Client: The target is lumazine-binding protein from Pseudomonadota: MTTTATASQPTCDAEQSEVLKPIEQYFLGHARDDAAPMRLAFLPTAHIESMRDGVFTSWPLDVYCERFKGTPAADEADRRRTVDWIDIGGLSAAAKITLVHGPVTFTDYFVLLKTADGWKIANKAFHGRPS

The starting binder is a nanobody: QVQLQESGGGSVQAGGSLTLSCAASGYTRSILYMGWFRQAPGKENEGVAAISRSGGLITYADSVKGRFTISRDNAKDTVYLRMNSLKPEDTAIYYCASLSAFLLTVGAAEYWGQGTQVTVSS

Predicted complex (target, then binder):
Amino acid sequence: MTTTATASQPTCDAEQSEVLKPIEQYFLGHARDDAAPMRLAFLPTAHIESMRDGVFTSWPLDVYCERFKGTPAADEADRRRTVDWIDIGGLSAAAKITLVHGPVTFTDYFVLLKTADGWKIANKAFHGRPS
Amino acid sequence: QVQLQESGGGSVQAGGSLTLSCAASGYTRSILYMGWFRQAPGKENEGVAAISRSGGLITYADSVKGRFTISRDNAKDTVYLRMNSLKPEDTAIYYCASLSAFLLTVGAAEYWGQGTQVTVSS
């Protein structure tokens, strides 16, 4: 393994910006209730997965996207979305996201991959809790 | 706890160019979107351009498309507005603002800069 830390210092900020691009599409998908930005954000093979009250749920991307109907939530102006951290390791990354969506606050964990078409979310694991 | 400081305003002849800068300080990691707004004498404050933190989402008001370019340098926490082909009707106080949503509306703005005057003479 070669150490390229000095060569990656200015590109580290640039690479974080590239990882943010699919995350920003994901936020836009929620804000607009729109599947199109979601499909830009995720790999086609992605799954969106959670545990709730002991029940495992796993949605393939197509199933997940069916929930977006183009009707933004009435409280969209009050919703808040935060990128808590991004950790990049070469062609893979992880990120933690907080979504305050009305009475529920979600924590999302993403794993991401850098593809020929840019960074994409490979999987979302999440948990909802009362705000 | 976010401070925004504009610079680069001034007077130019019609057809000229200016570049405005907006330096952000404080808790800037919470800022997802930045925008430029302007207020001409006797007019309402209007959105000019907005950019996401990555630079991957950019929008412009119709009146400035093709003439103005928004960009950012995240290493410096600075957003720029390069204004080319300036017209007298671009005369206004220009404000940068942080936005809670990717929308060019005053209602989306959370933190404002102090404003910088741009004057375009015939």
């Amino acid at each position: 393994m070669t150490t390229t830390a000095t060569a990656s210092q200015p590109t580290c900020d640039a690479e974080q910006s590239e990882v943010l691009k699919p995350i920003e599409q994901y936020f836009l998908g929620h804000a607009r209730d729109d599947a199109a930005p979601m499909r830009l954000a995720f790999l086609p093979t992605a799954h969106i997965e959670s545990m709730r009250d002991g029940v495992f749920t796993s949605w393939p991307l197509d199933v997940y996207c069916e929930r977006f109907k183009g009707t933004p939530a009435a409280d969209e102006a009050d919703r808040r979305r935060t990128v808590d951290w991004i950790d990049i390791g070469g062609l893979s990354a992880a990120a933690k996201i907080t979504l305050v969506h009305g009475p529920v606050t979600f924590t999302d964990y993403f794993v991401l991959l850098k593809t020929a078409d840019g960074w994409k979310i490979a999987n979302k694991a999440f948990h909802g809790r009362p705000s | 706890q976010v401070q925004l400081q504009e610079s680069g305003g001034g007077s130019v002849q019609a057809g000229g160019s200016l570049t405005l800068s907006c330096a952000a300080s404080g808790y800037t990691r919470s800022i997802l979107y930045m925008g430029w707004f302007r207020q001409a004498p006797g007019k309402e404050n209007e959105g000019v351009a907005a950019i996401s933190r990555s630079g991957g989402l950019i929008t412009y008001a119709d009146s400035v498309k093709g003439r103005f370019t928004i960009s950012r340098d995240n290493a410096k926490d600075t957003v720029y507005l390069r204004m080319n082909s300036l017209k007298p009707e671009d005369t206004a106080i220009y404000y940068c603002a942080s936005l809670s949503a990717f929308l060019l509306t005053v209602g989306a703005a959370e933190y404002w800069g102090q404003g910088t005057q741009v004057t375009v003479s015939s």

Where does it sit?

Consultant: Numbering each chain sequentially, with no antibody scheme, CDR2 lies along a target helix and hydrogen-bonds to its Glu24. CDR1 rests on target Phe27, and CDR3 reaches target Arg80 on a strand. All structures and outcomes here are computed predictions, not laboratory measurements.

Client: The first step swaps binder Arg29 to Lys, Ser54 to Pro, Leu57 to Trp and Ser100 to Thr. On the target, Arg29 grazes Asp84, Ser54 hydrogen-bonds to Glu24, Leu57 covers Glu24 and Leu28, and Ser100 meets Arg80.

Consultant: This is predicted to be very damaging, leaving no reliable pose. Proline lacks both the hydroxyl and the backbone NH that serine offers Glu24, a plausible cause among these swaps.

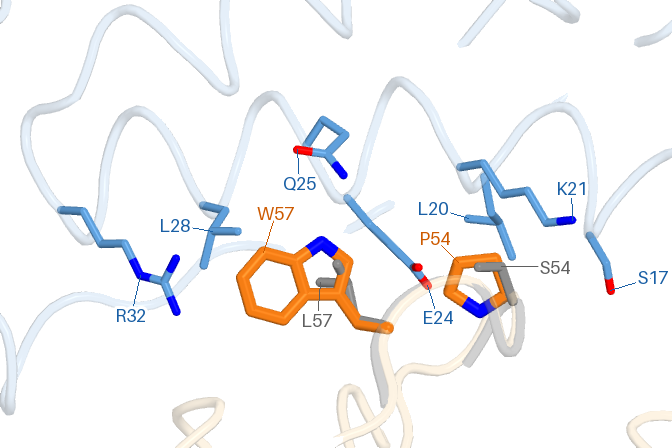
Leu57 to Trp and Ser54 to Pro, overlaid on the earlier pose near target Glu24 and Leu28, with old side chains gray, new ones orange and target residues blue. In every panel, a dashed line is a polar contact in that particular model; some don't hold up in repeat predictions, and the text doesn't count them.

Client: What about Tyr33 to Leu, Leu57 to Thr and Glu110 to His? Tyr33 brushes target Phe27, Leu57 covers the helix, and Glu110 forms a salt bridge with target Arg80.

Consultant: It ranks far worse and cannot be placed confidently. Losing both the charge pair and some nonpolar cover over Leu28 may be responsible.

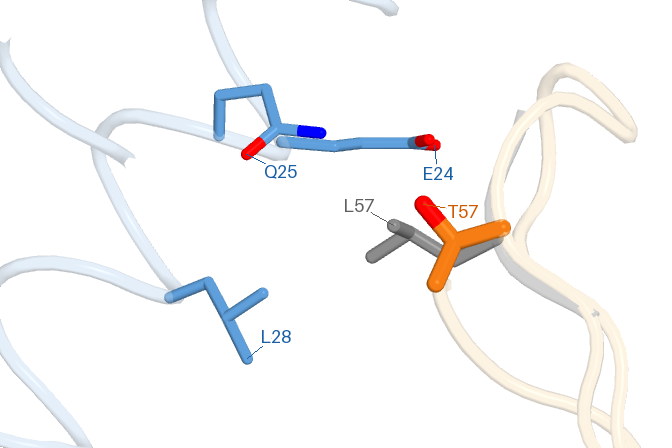
Leu57 to Thr, overlaid near target Glu24 and Leu28.

Client: And Arg53 to Ile, Gly56 to Pro and Glu110 to Ser? Arg53 lies against target Leu20 and bonds to Glu24 through its backbone, Gly56 skims Lys21 and Glu24, and Glu110 pairs with Arg80.

Consultant: The modelled interaction gets much weaker, with no settled pose. Proline could distort CDR2, while serine cannot keep the salt bridge.

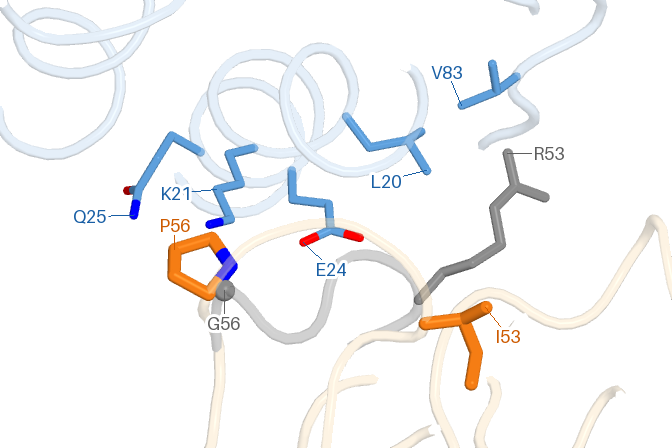
Gly56 to Pro and Arg53 to Ile, overlaid near target Leu20, Lys21 and Glu24.

Client: Take Tyr33 to His, at the edge of target Phe27, and Ser54 to Ala, where the serine bonds to Glu24.

Consultant: The pair is predicted to bind far worse, and its placement is uncertain. I suspect the missing serine hydroxyl, though His33 may contribute.

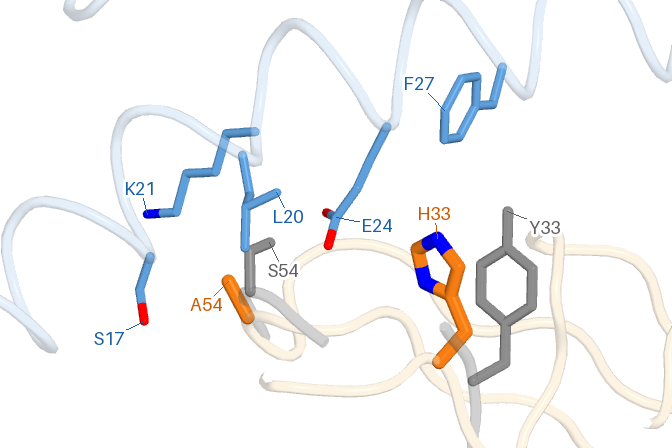
Ser54 to Ala and Tyr33 to His, with target Glu24 and Phe27.

Client: How about Thr105 to Glu and Ala108 to Arg? Neither original CDR3 residue touches the target steadily.

Consultant: That is predicted to be advantageous, and both swaps enter the baseline. Arg108 now lies against target Glu76 and Ala77, while Glu105 finds no lasting partner. A long, positive side chain probably suits this acidic spot, although no salt bridge appears and its effect is not isolated.

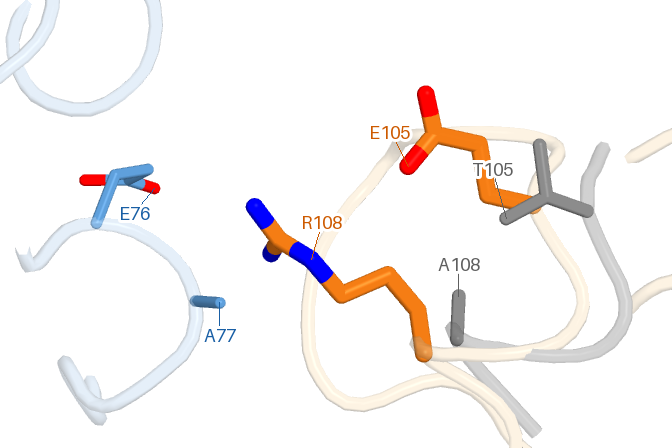
Ala108 to Arg and Thr105 to Glu, with target Glu76 and Ala77.

Client: Next, Ser52 to Asp and Ser54 to Thr. Both serines hydrogen-bond to target Glu24.

Consultant: This ranks far below the new baseline, without a dependable pose. Aspartate probably repels Glu24, and threonine's methyl may crowd the loop.

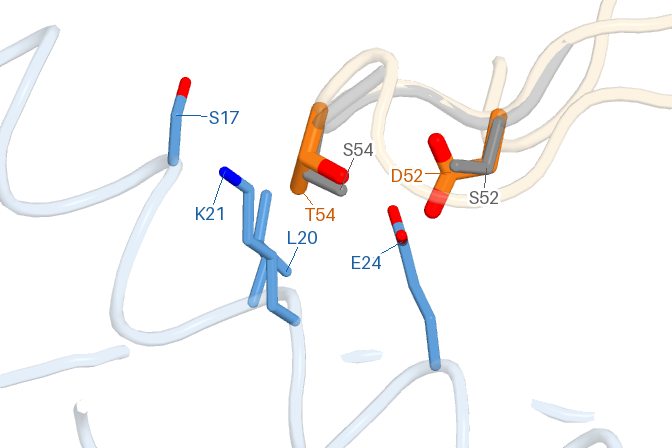
Ser54 to Thr and Ser52 to Asp, overlaid near target Lys21 and Glu24.

Client: What of Leu32 to Val, Arg108 to Ser and Glu110 to Lys? Their respective target partners are Phe27, the Glu76 and Ala77 pair, and Arg80.

Consultant: Predicted binding is much worse, and no clear pose emerges. The shorter side chains may fall short of their partners, while lysine would bring positive charge toward Arg80.

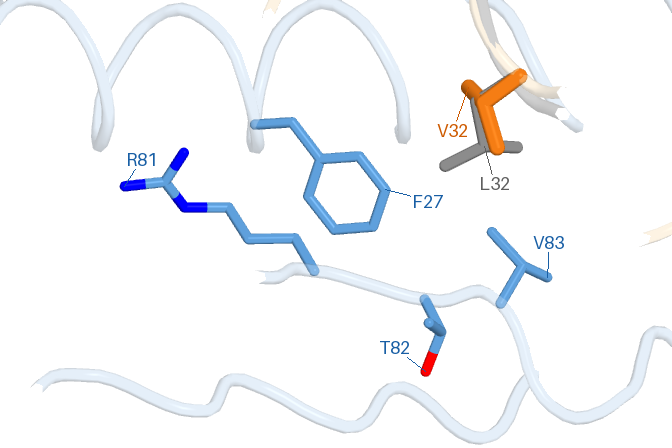
Leu32 to Val, overlaid near target Phe27 and Val83.

Client: Suppose we swap Leu32 to Ile, Phe102 to Leu and Arg108 to Ala. Leu32 rests on target Phe27, Phe102 grazes target Leu28 and Arg32, and Arg108 meets Glu76 and Ala77.

Consultant: The modelled interaction weakens sharply. Ile32 touches target Val83 instead of Phe27, and neither Leu102 nor Ala108 holds a contact. Side-chain shape and reach seem to matter, beyond being hydrophobic.

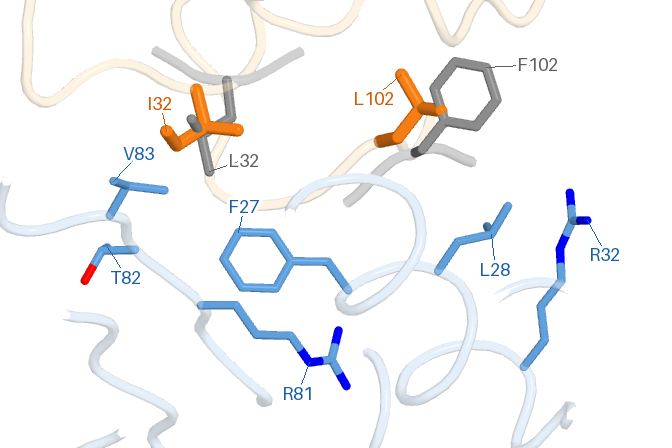
Leu32 to Ile and Phe102 to Leu, with target Phe27, Leu28 and Val83.

Client: And Ser52 to Pro, Ser54 to Val and Arg108 to Ile? The serines hold target Glu24, and the arginine contacts Glu76 and Ala77.

Consultant: These are predicted to be heavily damaging, with the pose unresolved. A likely reason is that neither CDR2 replacement has a hydroxyl for Glu24.

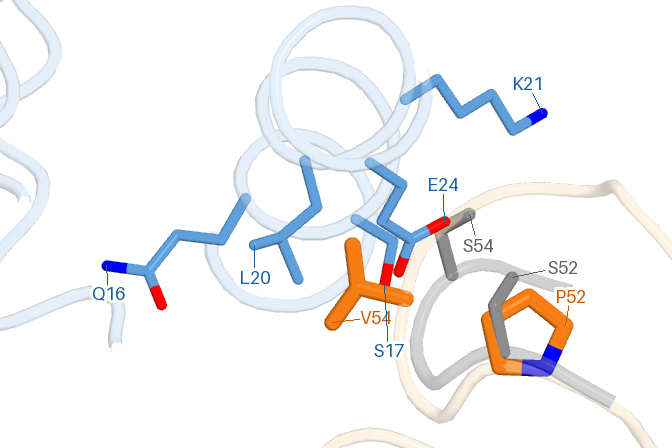
Ser54 to Val and Ser52 to Pro, overlaid near target Leu20 and Glu24.

Client: Consider Arg29 to Asn, Ser52 to Tyr, Ser54 to Tyr and Gly56 to His. Arg29 currently has no stable partner, the serines bond to target Glu24, and Gly56 skims Lys21 and Glu24.

Consultant: It ranks far worse and has no convincing placement. Tyrosines keep hydroxyls, but presumably carry them too far out for a loop so close to the helix.

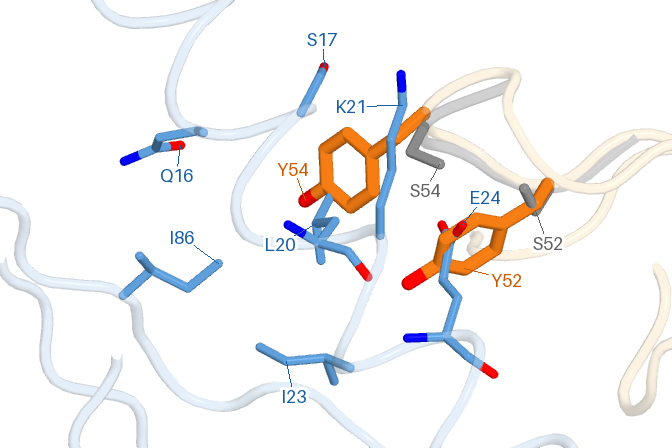
Ser54 to Tyr and Ser52 to Tyr, overlaid near target Leu20, Lys21 and Glu24.

Client: Now Ser30 to Asn, Gly56 to Ala, Ser100 to Thr and Leu103 to Ile. Ser30 and Leu103 lack steady contacts, Gly56 skims the target helix, and Ser100 meets Arg80.

Consultant: The modelled interaction gets stronger, making this the baseline. Asn30 reaches target Thr82, Ala56 settles against Lys21, and Thr100 keeps Arg80. Ile103 has no regular partner, and binder Ser54 loses its contact with target Ser17. Small packing gains may add up, but no single swap can take the credit.

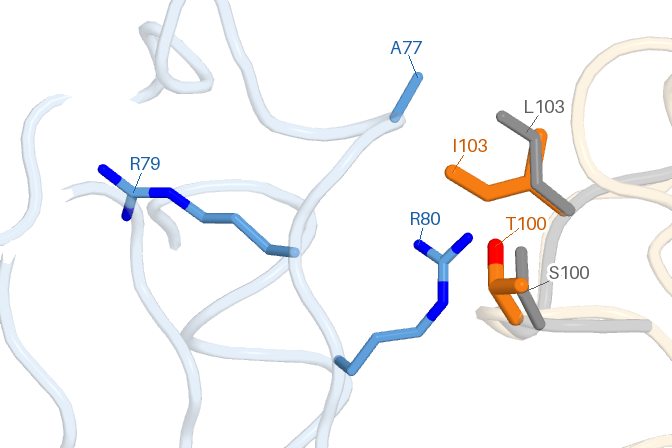
Ser100 to Thr and Leu103 to Ile, with target Ala77, Arg79 and Arg80.

Client: What about Tyr33 to Ile and Ala101 to Tyr? Tyr33 brushes target Phe27, and Ala101 lightly touches target Ala31, Glu76 and Arg81.

Consultant: That variant is predicted to bind far worse, with no trustworthy pose. Such faint contacts explain little, though tyrosine may not fit at 101.

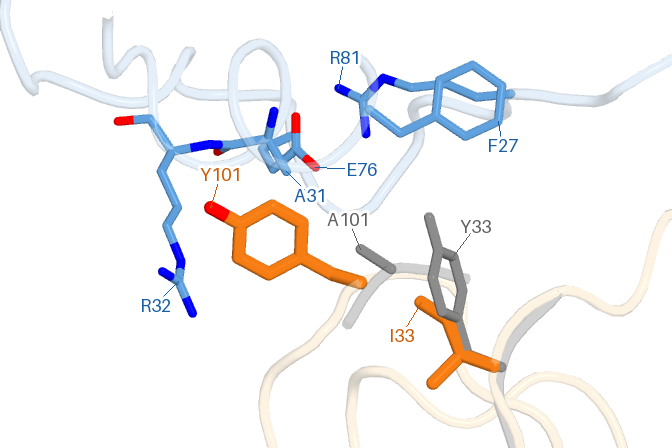
Ala101 to Tyr and Tyr33 to Ile, overlaid near target Phe27, Ala31 and Arg81.

Client: And Ser52 to Tyr with Leu57 to His? Ser52 bonds to target Glu24, and Leu57 rests on Leu28.

Consultant: The prediction is severely damaging, and the pose becomes uncertain. Bulk beside Glu24 and a more polar partner for Leu28 could both hurt.

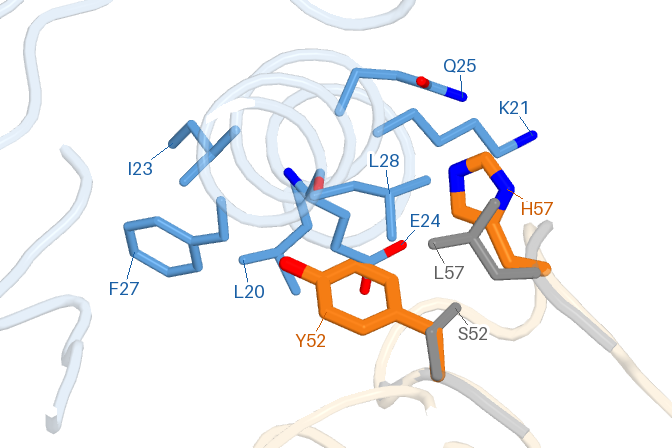
Ser52 to Tyr and Leu57 to His, overlaid near target Glu24 and Leu28.

Client: Take Arg53 to Lys, Ala101 to Gly and Gly107 to Ser. Arg53 contacts target Leu20 and Glu24, Ala101 grazes Ala31, Glu76 and Arg81, and Gly107 has no steady partner.

Consultant: This step ranks better and becomes the baseline. Lys53 preserves the Leu20 packing and the backbone bond to Glu24, while Gly101 and Ser107 make no lasting contact. The contacts do not explain the gain.

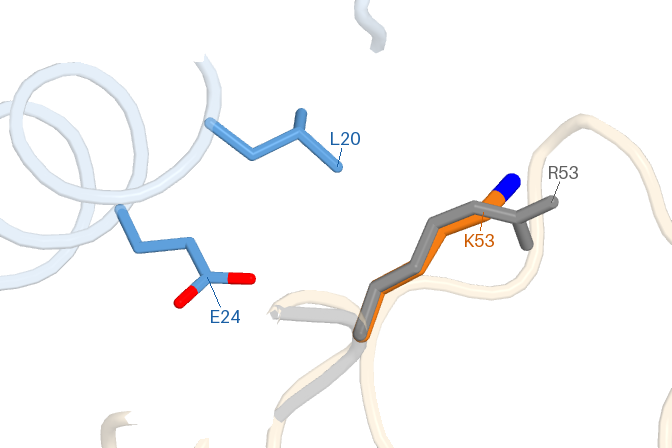
Arg53 to Lys, with target Leu20 and Glu24.

Client: How do Leu32 to Phe, Ser54 to Ala, Ala56 to Tyr and Thr100 to Arg fare? Their main target partners are Phe27, Glu24, Lys21 and Arg80, respectively.

Consultant: They are predicted to bind much worse. Packing actually spreads: Phe32 adds target Leu20, Glu24 and Val83, Tyr56 adds Gln25, and binder Phe102 gains Glu24 and Phe27. Arg100 even bonds to the backbone of target Ala77. However, Ala54 loses the side-chain bond to Glu24, and Arg100 sits near the like-charged Arg80, which probably outweighs those additions.

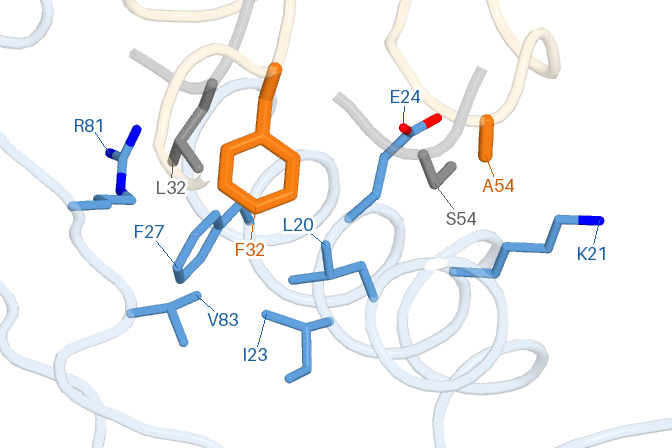
Leu32 to Phe and Ser54 to Ala, with target Leu20, Glu24, Phe27 and Val83.

Client: What of Lys53 to Asn, Ala56 to His and Glu110 to Gln? Lys53 contacts target Leu20 and Glu24, Ala56 meets Lys21, and Glu110 no longer has a steady partner.

Consultant: This ranks far worse, with no reliable placement. Asparagine may cover Leu20 poorly, and histidine may fit awkwardly against Lys21.

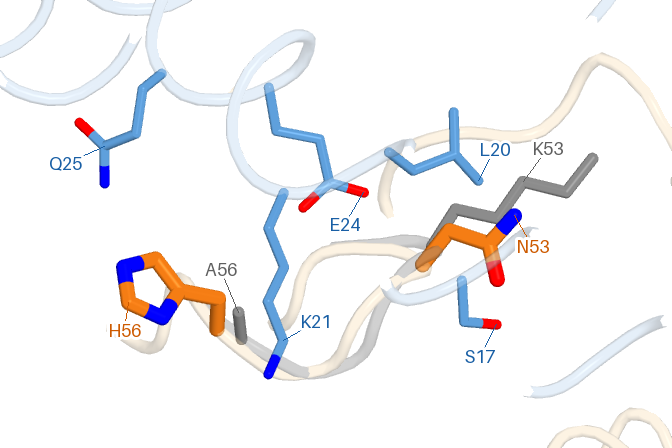
Lys53 to Asn and Ala56 to His, with target Leu20, Lys21 and Glu24.

Client: Which design comes out best?

Consultant: The baseline carrying Asn30, Lys53, Ala56, Thr100, Gly101, Ile103, Glu105, Ser107 and Arg108. It ranks far better than the start, with a confidently predicted interface: QVQLQESGGGSVQAGGSLTLSCAASGYTRNILYMGWFRQAPGKENEGVAAISKSGALITYADSVKGRFTISRDNAKDTVYLRMNSLKPEDTAIYYCASLTGFILEVSRAEYWGQGTQVTVSS

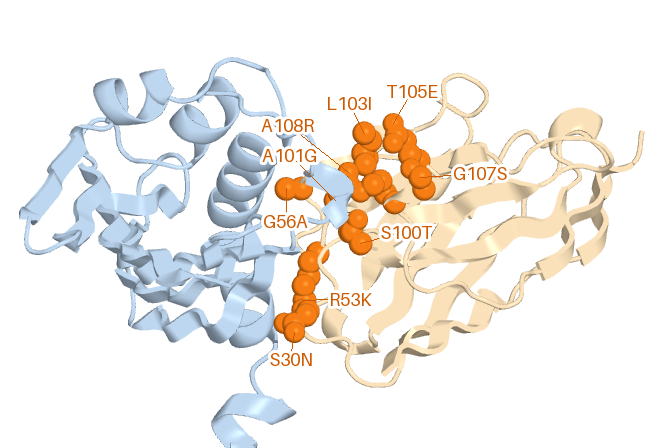
The final complex, with the target pale blue, the binder pale orange and side chains that differ from the start as orange spheres.

Client: So what does this target want from a binder?

Consultant: The predictions favor a compact CDR2 that hydrogen-bonds to target Glu24 through Ser52, Ser54 and the backbone at 53 and 54. Around that, they favor a long side chain at 53 over target Leu20, alanine at 56 against Lys21, leucine at 32 on Phe27, and Leu57 and Phe102 on Leu28. At the edges, binder Thr100 meets target Arg80, Arg108 reaches Ala77, and Arg29 bonds to the backbone of Asp84.

Because the swaps come in groups, individual preferences remain inferences. Still, every step replacing binder Leu32, Tyr33, Ser52, Ser54, Leu57 or Glu110 ranks far worse. The predictions argue against proline or bulky rings in CDR2, negative charge beside Glu24, positive charge beside Arg80, and trading a hydrogen bond to Glu24 for extra packing.